Designing an antibody Fv against a penicillinase repressor

The target is the penicillinase repressor from Idiomarinaceae: MKLGELETLILKLIWESGGGSVKDVYNRVKPLRALTQNTVQSTLERLYRKGLLTRKKQGHAFIYASKLTKEQLTAQLLTQLMAEFDSDPSMTIAAFVEQNQAISDEKMQQLRQLVNALKAQESGDA

The starting Fv, with its heavy chain (HC) and light chain (LC) each numbered sequentially, is: VH: QVQLVQSGAEVKKPGASVKVSCKGSGYTFIDYPMHWVRQAPGQRLEWIGEIYFANSNIKYNQKFKGRVTLTVDISASTAYMELSSLRSEDTAVYYCAREDDDEDLYGAMTIWGQGTLVTVSS VL: DVVMTQSPLSLPVTPGEPASISCRSSQSVQYSNGKSYLNWYLQKPGQSPQLLIYGVSNRFSGVPDRFSGSGSGTDFTLKISRVEAEDVGVYYCMQLFEDTFTFGQGTKVEIK

A model of the two together, with the target as the first chain:
């Protein structure tokens, strides 16, 4: 899954400030980018169809909220990349550890949690 | 350059299943949603469902829910539509169609496969 | 469920003359910001459908400017200012609203 620049910006804003209607999100984006409510509406709908947002109708408008945390999305993207390149998870994690010159006990525990999440994600996708 | 090439025509008996393939080339396959649309002889176009490949996020037309399964082989850049419990009214040309990921083109199916005729004979 | 109704279903035309196709939805397909995701497709004889108009009124790349779309709410129109022989085929409106994609019945445009 690839996220466009605007999709990424909007998703980050939703993680930081919570969800809302197209008008709410537009008001948060407008100071940052020159764009229209129509563009924001289409972007929110595409993020919903990508499974990254939930959508509920309240009165006349849809209310959007994040479906995944930043970490959950990161885990999905890593799993997708490994599947696309037919990469071995163990060798990929080894390369990641090698790129970190010093691994503390806290970092090692974080890496174990990441490995467990990737194994669960890979097994569920297979 | 961007192409969708579908599998060949099929003849099936009522109650059987059919699996139509759609191979994409000339683009990054998993970045775009794939739609399936059918057209019975002399009838309107009818949306079957869509799949976003990266997380297998699938939506079906309620009419087909329970009989249709959309799948993908990412490494082969190929989408599949399987329709089970076939009836004579399922005789149609089945199309795959790619939606553009540009926000301005949201919901627009800009690239279509050539179609696959499925004939269900009683 | 949204039902899309086109009229006319058959439209014989003389080359060089205008054509107009109506598409009506059974309920509003307009989002709270005023946007409708209504598209027009042409299926030429023996071919797959091709996109003409997206988002009610925007011409897709390579589509001649004799094609124009308009409308809002439940009423939408495709116009061809001067029909050419290459414009024959079946025209479909299609909407996306609340997780569903729905096509109209089609309007067969043919030269008389």
């Amino acid at each position: 899954m690839k996220l466009g620049e605007l999709e990424t910006l909007i998703l980050k804003l939703i993680w930081e400030s919570g969800g809302g209607s197209v008008k709410d999100v537009y008001n948060r984006v407008k100071p940052l980018r020159a764009l229209t409510q129509n563009t924001v509406q289409s972007t929110l709908e595409r993020l919903y169809r990508k499974g990254l947002l939930t959508r509920k109708k309240q009165g006349h408008a849809f209310i959007y909220a994040s479906k995944l945390t930043k970490e959950q999305l990161t885990a999905q993207l890593l799993t997708q990349l490994m599947a696309e390149f037919d990469s071995d998870p163990s060798m990929t994690i080894a390369a990641f550890v090698e790129q970190n010159q010093a691994i503390s006990d806290e970092k090692m525990q974080q890496l174990r949690q990441l490995v467990n999440a990737l194994k669960a994600q890979e097994s569920g996708d297979a | 350059q961007v192409q969708l090439v579908q599998s060949g025509a099929e003849v099936k008996k009522p109650g059987a299943s059919v699996k139509v393939s759609c191979k994409g080339s000339g683009y990054t396959f998993i970045d775009y949603p794939m739609h399936w649309v059918r057209q019975a002889p002399g009838q309107r176009l009818e949306w079957i469902g869509e799949i976003y490949f990266a997380n297998s996020n699938i939506k079906y037309n309620q009419k087909f829910k329970g009989r249709v399964t959309l799948t993908v082989d990412i490494s082969a850049s190929t989408a599949y539509m399987e329709l089970s419990s076939l009836r004579s009214e399922d005789t149609a040309v089945y199309y795959c169609a790619r939606e553009d990921d540009d926000e301005d083109l949201y919901g627009a199916m800009t690239i279509w496969g050539q179609g696959t005729l499925v004939t269900v004979s009683s | 469920d949204v039902v899309m109704t086109q009229s006319p279903l058959s439209l014989p035309v003389t080359p060089g003359e205008p054509a107009s196709i109506s598409c009506r939805s059974s309920q509003s397909v307009q989002y709270s910001n005023g946007k409708s995701y209504l598209n027009w497709y042409l299926q030429k004889p023996g071919q797959s459908p091709q996109l003409l108009i997206y988002g009610v009124s925007n011409r897709f790349s390579g589509v001649p400017d004799r094609f124009s779309g308009s409308g809002s709410g439940t009423d939408f129109t495709l116009k061809i200012s001067r029909v050419e022989a290459e414009d024959v085929g079946v025209y479909y409106c299609m909407q996306l609203f609340e997780d569903t994609f729905t096509f109209g019945q089609g309007t067969k445009v043919e030269i008389k």

All structures and binding effects described here are computed and, however plausible, have not been measured.

Candidate 1. What does HC D31S, in CDR-H1, do to the starting design?

Prediction: The ranking is about the same. Aspartate and serine both rest against target K2, which suggests that the negative charge adds little here despite the neighboring lysine. The starting design stays in place.

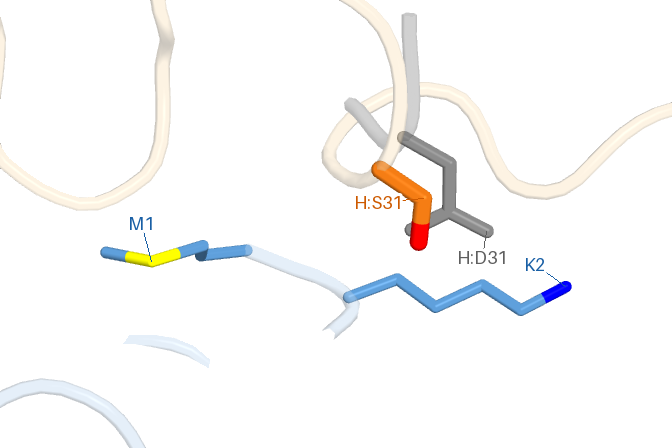
HC D31S is shown beside target M1 and K2, with the old side chain gray, the new one orange and target residues blue. Here and below, any dashes link polar atoms that lie close in one sampled model; the text goes by what most predictions agree on, which may be fewer bonds.

Candidate 2. How does the design fare with HC E99D in CDR-H3 and LC Y37V in CDR-L1?

Prediction: It is far inferior by the score and is set aside. HC E99 forms salt bridges with target R46 and R49, while LC Y37 lies against target S42 and hydrogen bonds to its side chain and backbone. The variant cannot be placed reliably on the target. The shorter aspartate may fall short of the arginines, and valine lacks tyrosine's ring and hydroxyl, so either substitution or both could be responsible.

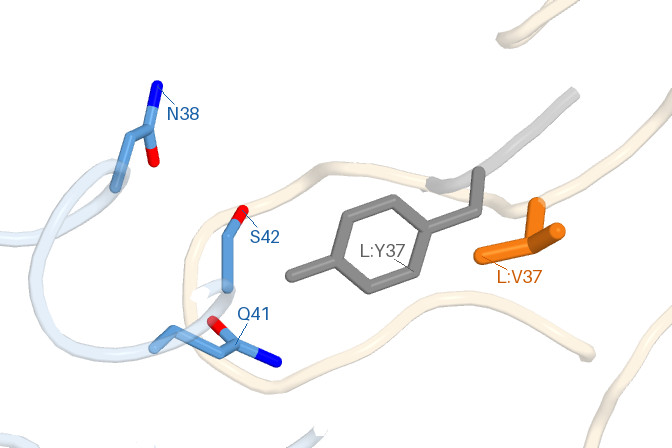
LC Y37V is shown with target N38, Q41 and S42.

Candidate 3. What follows from pairing HC N57Q in CDR-H2 with HC E103Y in CDR-H3?

Prediction: The predicted effect is neutral, and neither substitution is kept. HC N57 hydrogen bonds to the backbone of target R49, whereas glutamine leans on target G51. HC E103 touches target T39 and T43 and sits near the like charge of target E7; tyrosine removes that charge and contacts target L6 and T39. Relief of repulsion may offset the lost hydrogen bond, or both changes may matter little.

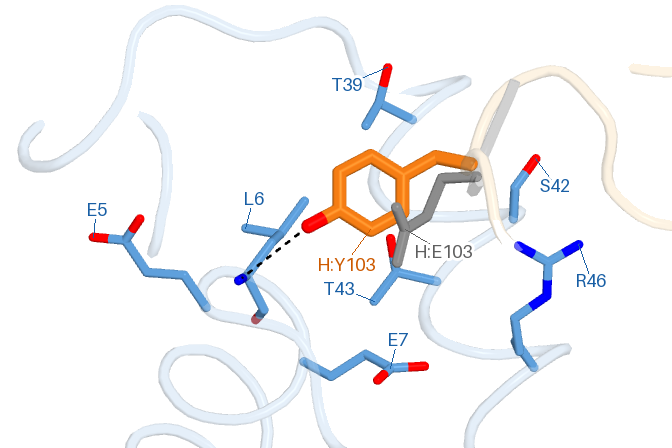
HC E103Y appears among target residues including L6, E7, T39 and T43.

Candidate 4. Where does LC S32T, in CDR-L1, rank?

Prediction: It ranks far lower than the starting design and is dropped. The serine fits against target H60 and A61, but with threonine no dependable binding arrangement emerges. A branched side chain may crowd this spot or disturb the loop, although there are no new contacts to confirm it.

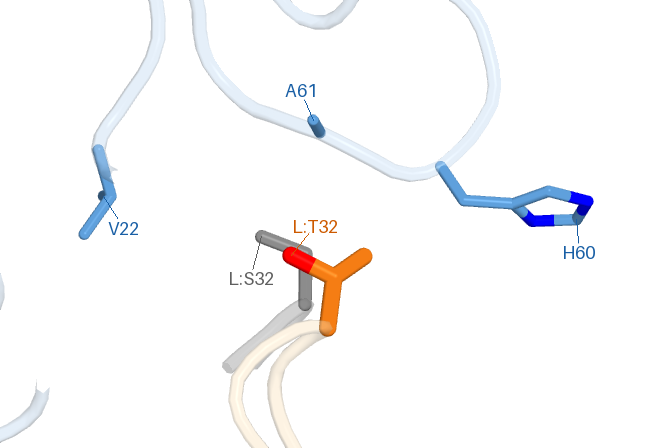
LC S32T is shown near target V22, H60 and A61.

Candidate 5. What is the effect of LC K35V, also in CDR-L1?

Prediction: The predicted effect is positive. Lysine contacts target N38, while valine sits against both N38 and Q41 on the same helix. A compact, uncharged side chain may suit this surface better than a long, flexible, positive one. The design carrying LC K35V becomes the best design so far.

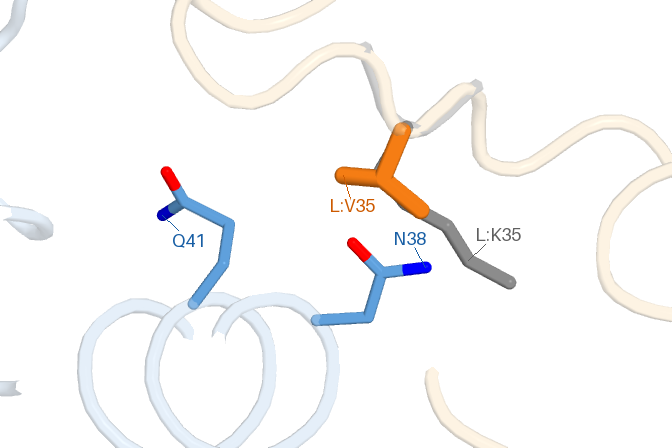
LC K35V is shown beside target N38 and Q41.

Candidate 6. How does adding HC D31S in CDR-H1 and LC E98G in CDR-L3 compare with the best design so far?

Prediction: The two designs are about level by the score. HC S31 hydrogen bonds to target K2, which aspartate simply rests against. LC E98 gives up a salt bridge with target K57 and contact with F62, and glycine only grazes target R55. Elsewhere, HC N57 meets target K50 and LC F97 meets target F62, perhaps compensating. The pair is not adopted.

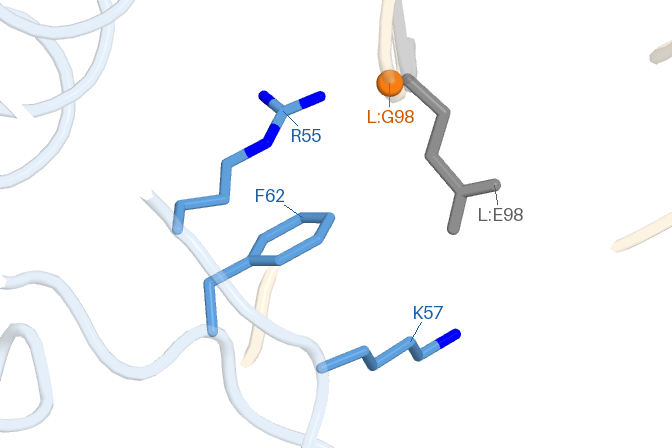
LC E98G is shown with target R55, K57 and F62.

Candidate 7. What happens with HC Y52N in CDR-H2 and LC S32W in CDR-L1?

Prediction: The predicted effect is strongly negative, and both are discarded. Beforehand, HC Y52 lies against target R49 and K50, and LC S32 against target A61; afterward, the modelled complex is too uncertain to interpret. As with threonine, crowding at LC 32 is plausible, but losing the aromatic ring at HC 52 may also contribute.

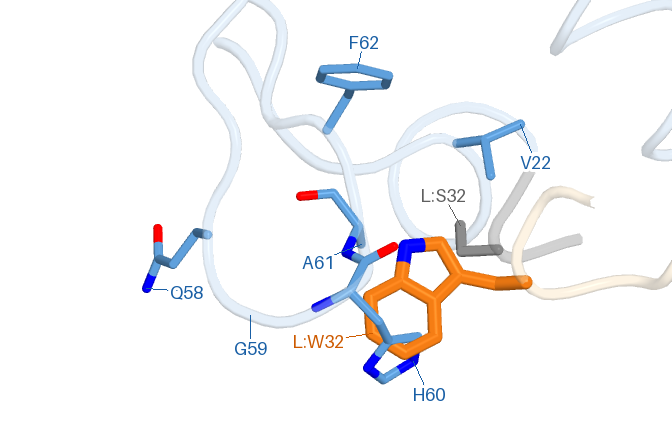
LC S32W is laid onto the earlier design's pose, near target residues including V22, H60, A61 and F62.

Candidate 8. What does LC E98G do on its own?

Prediction: It leaves the ranking essentially unchanged. The salt bridge to target K57 and contact with F62 give way to a hydrogen bond from the glycine backbone to target R55, and HC N57 again reaches target K50. The glutamate appears dispensable, possibly because these contacts replace its own. The best design so far stands.

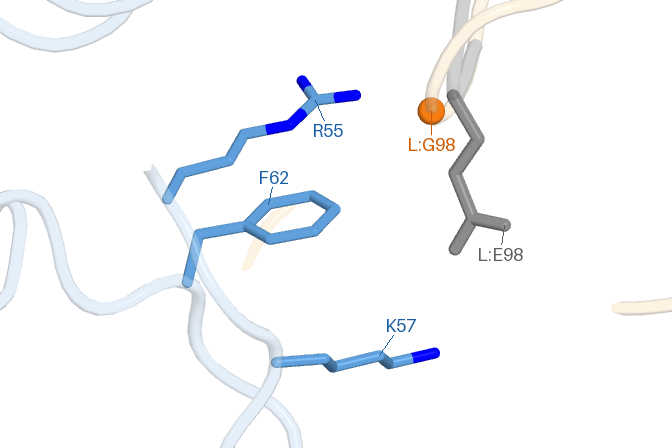
Target R55, K57 and F62 are drawn around LC E98G.

Candidate 9. How does the design respond to LC N33G in CDR-L1?

Prediction: It ranks about the same, so asparagine stays. LC N33 hydrogen bonds to target N38 and lies along Q37 and Q41, whereas glycine merely brushes target V22, Q37 and N38. The contacts do not explain why this loss costs so little.

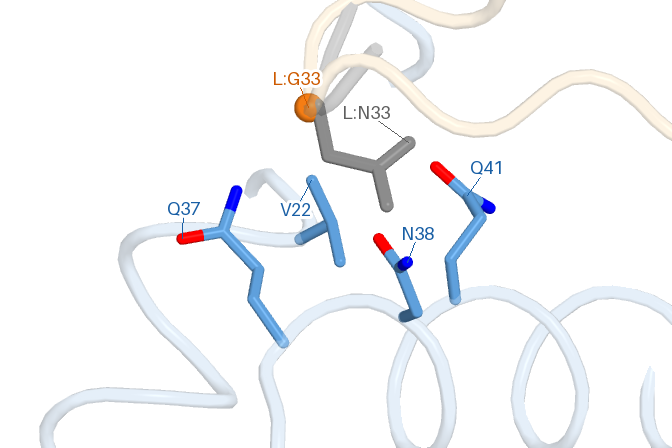
LC N33G is shown with target V22, Q37, N38 and Q41.

Candidate 10. What results when HC P33E, in CDR-H1, accompanies LC E98G?

Prediction: This candidate is superior by the score. HC P33 hardly reaches target R49, but glutamate forms a salt bridge with it. LC G98 again gives up target K57 and F62 for a faint contact with R55. Since LC E98G alone is neutral, the gain probably comes from the new charge pair, though HC P33E is not tested without the glycine.

Nearby, HC H35 gains a hydrogen bond to target R49, HC Y52 trades contact with target R49 for M1, and HC N57 meets target K50. HC E103 loses touch with target T43, and LC Y37 loses a hydrogen bond to target S42. Both substitutions are carried forward with LC K35V.

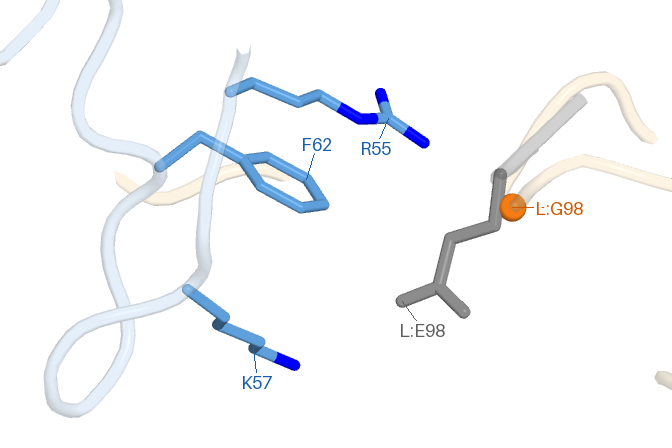
LC E98G appears beside target R55, K57 and F62.

Candidate 11. Where does HC I30T, in CDR-H1, leave the design?

Prediction: There is no appreciable change by the score, and isoleucine is retained. In the best design so far, HC I30 has no lasting contact with the target, and threonine only skims target Q80 and E84. HC E33 also settles against target R49, but HC 30 itself seems too peripheral to matter much.

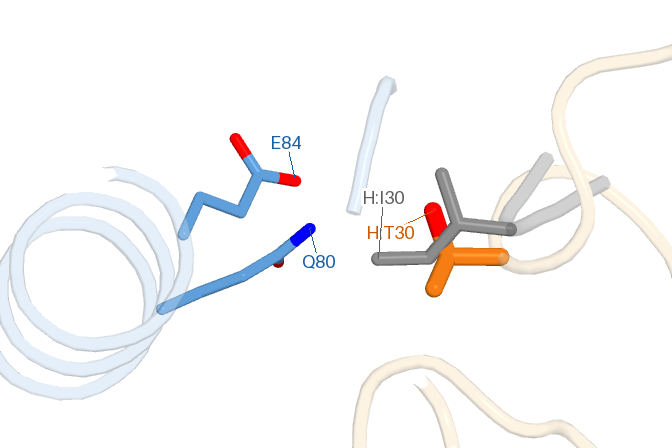
HC I30T is shown near target Q80 and E84.

Candidate 12. What comes of HC L105I in CDR-H3 together with LC F97D in CDR-L3?

Prediction: The pair ranks higher. HC L105 scarcely touches target R46, while isoleucine hydrogen bonds to it through the binder's backbone. LC F97 rests on target F62, whereas aspartate uses its own backbone to hydrogen bond to target R55. Elsewhere, LC Y31 gains a hydrogen bond to target R55, LC Y37 regains its bond to target S42 but leaves Q41, and HC E33 touches target K50. HC D31 draws away from target K2, and HC H35 loses its bond to target R49.

Because the new residues bond through their backbones, the benefit may lie in how the loops sit, and neither can be credited alone. Both join the best design so far.

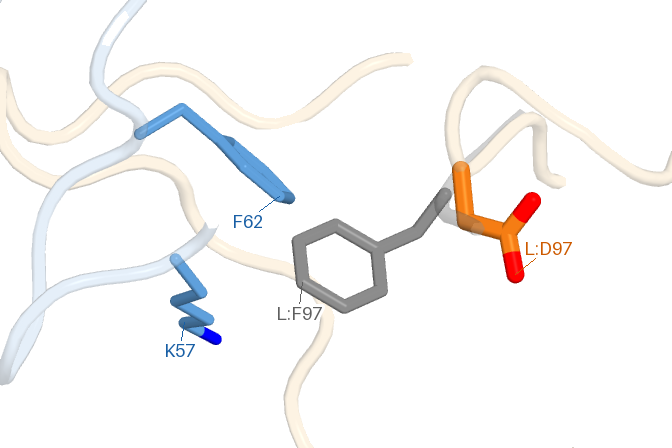
LC F97D is shown with target K57 and F62.

Candidate 13. How do HC D31G in CDR-H1 and HC Y106L in CDR-H3 fare together?

Prediction: The result is inferior by the score and is not kept. HC 31 only grazes target K2 before and after. HC Y106 spans target S42, E45, R46 and R49, while leucine no longer reaches R49. A new salt bridge from HC E33 to target R46 does not rescue the design, nor do hydrogen bonds from HC Y52 to the target K2 backbone and from HC D104 to target T39. Losing the broad ring is the likelier cause, since HC 31 tolerates serine, but glycine could also loosen CDR-H1.

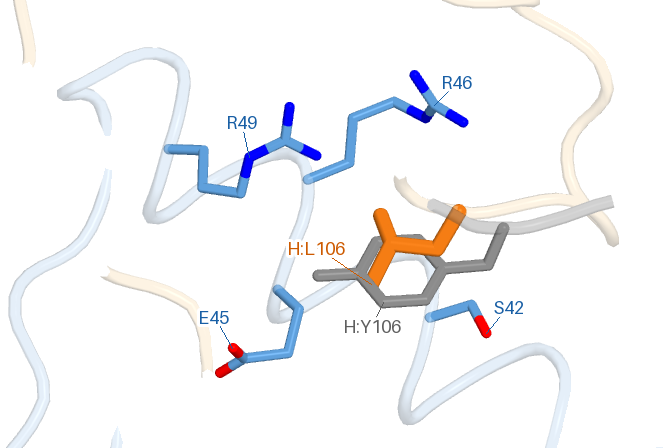
HC Y106L is shown against target S42, E45, R46 and R49.

Candidate 14. What is the effect of HC D102R and HC D104F, both in CDR-H3?

Prediction: The predicted effect is negligible, and neither is adopted. HC 102 hydrogen bonds to target R46 through its backbone with either residue, which may explain why reversing the charge is tolerated. HC D104 lightly brushes target T39, and phenylalanine finds no stable partner.

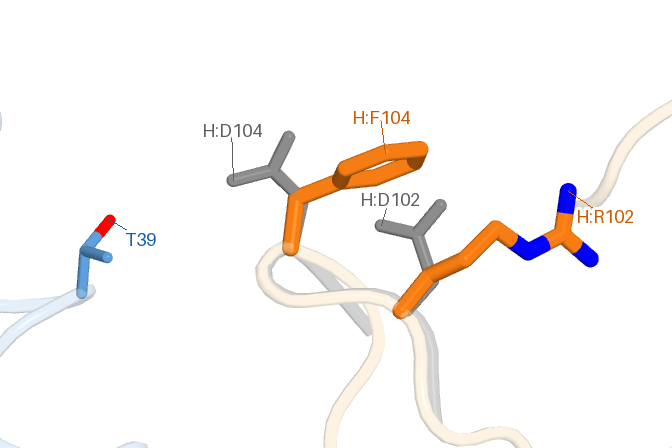
HC D102R and HC D104F are shown with target T39.

The best design overall is candidate 12, which ranks far higher than the start and has a confidently predicted interface. It carries HC P33E and L105I with LC K35V, F97D and E98G: VH: QVQLVQSGAEVKKPGASVKVSCKGSGYTFIDYEMHWVRQAPGQRLEWIGEIYFANSNIKYNQKFKGRVTLTVDISASTAYMELSSLRSEDTAVYYCAREDDDEDIYGAMTIWGQGTLVTVSS VL: DVVMTQSPLSLPVTPGEPASISCRSSQSVQYSNGVSYLNWYLQKPGQSPQLLIYGVSNRFSGVPDRFSGSGSGTDFTLKISRVEAEDVGVYYCMQLDGDTFTFGQGTKVEIK

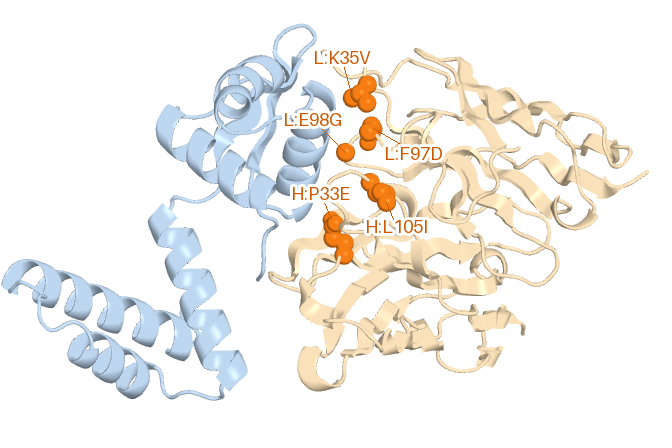
The whole final complex shows the target in pale blue, the binder in pale orange and the side chains that differ from the start as orange spheres.

The predictions favor a binder built around the target helix bearing S42, R46 and R49. Target R49 calls for acidic partners, supplied by glutamates at HC 33, 50 and 99. Target R46 is held by the backbone of HC 100, 102 and 105, so loop shape probably matters there more than charge. Tyrosines at HC 106, LC 31 and LC 37 cover the helix, and HC Y52 lies against target M1 and K50. Target R55 takes a salt bridge from LC D99 and hydrogen bonds from LC Y31 and the backbone of LC D97. Beside target N38, a compact valine at LC 35 is preferred to lysine.

HC 30 and 31 and LC 33 and 98 each tolerate a smaller residue. The predictions argue against enlarging the serine at LC 32 and, less certainly because those substitutions come in pairs, against shortening HC E99 or replacing the tyrosines at HC 52, HC 106 and LC 37 with smaller, nonaromatic side chains.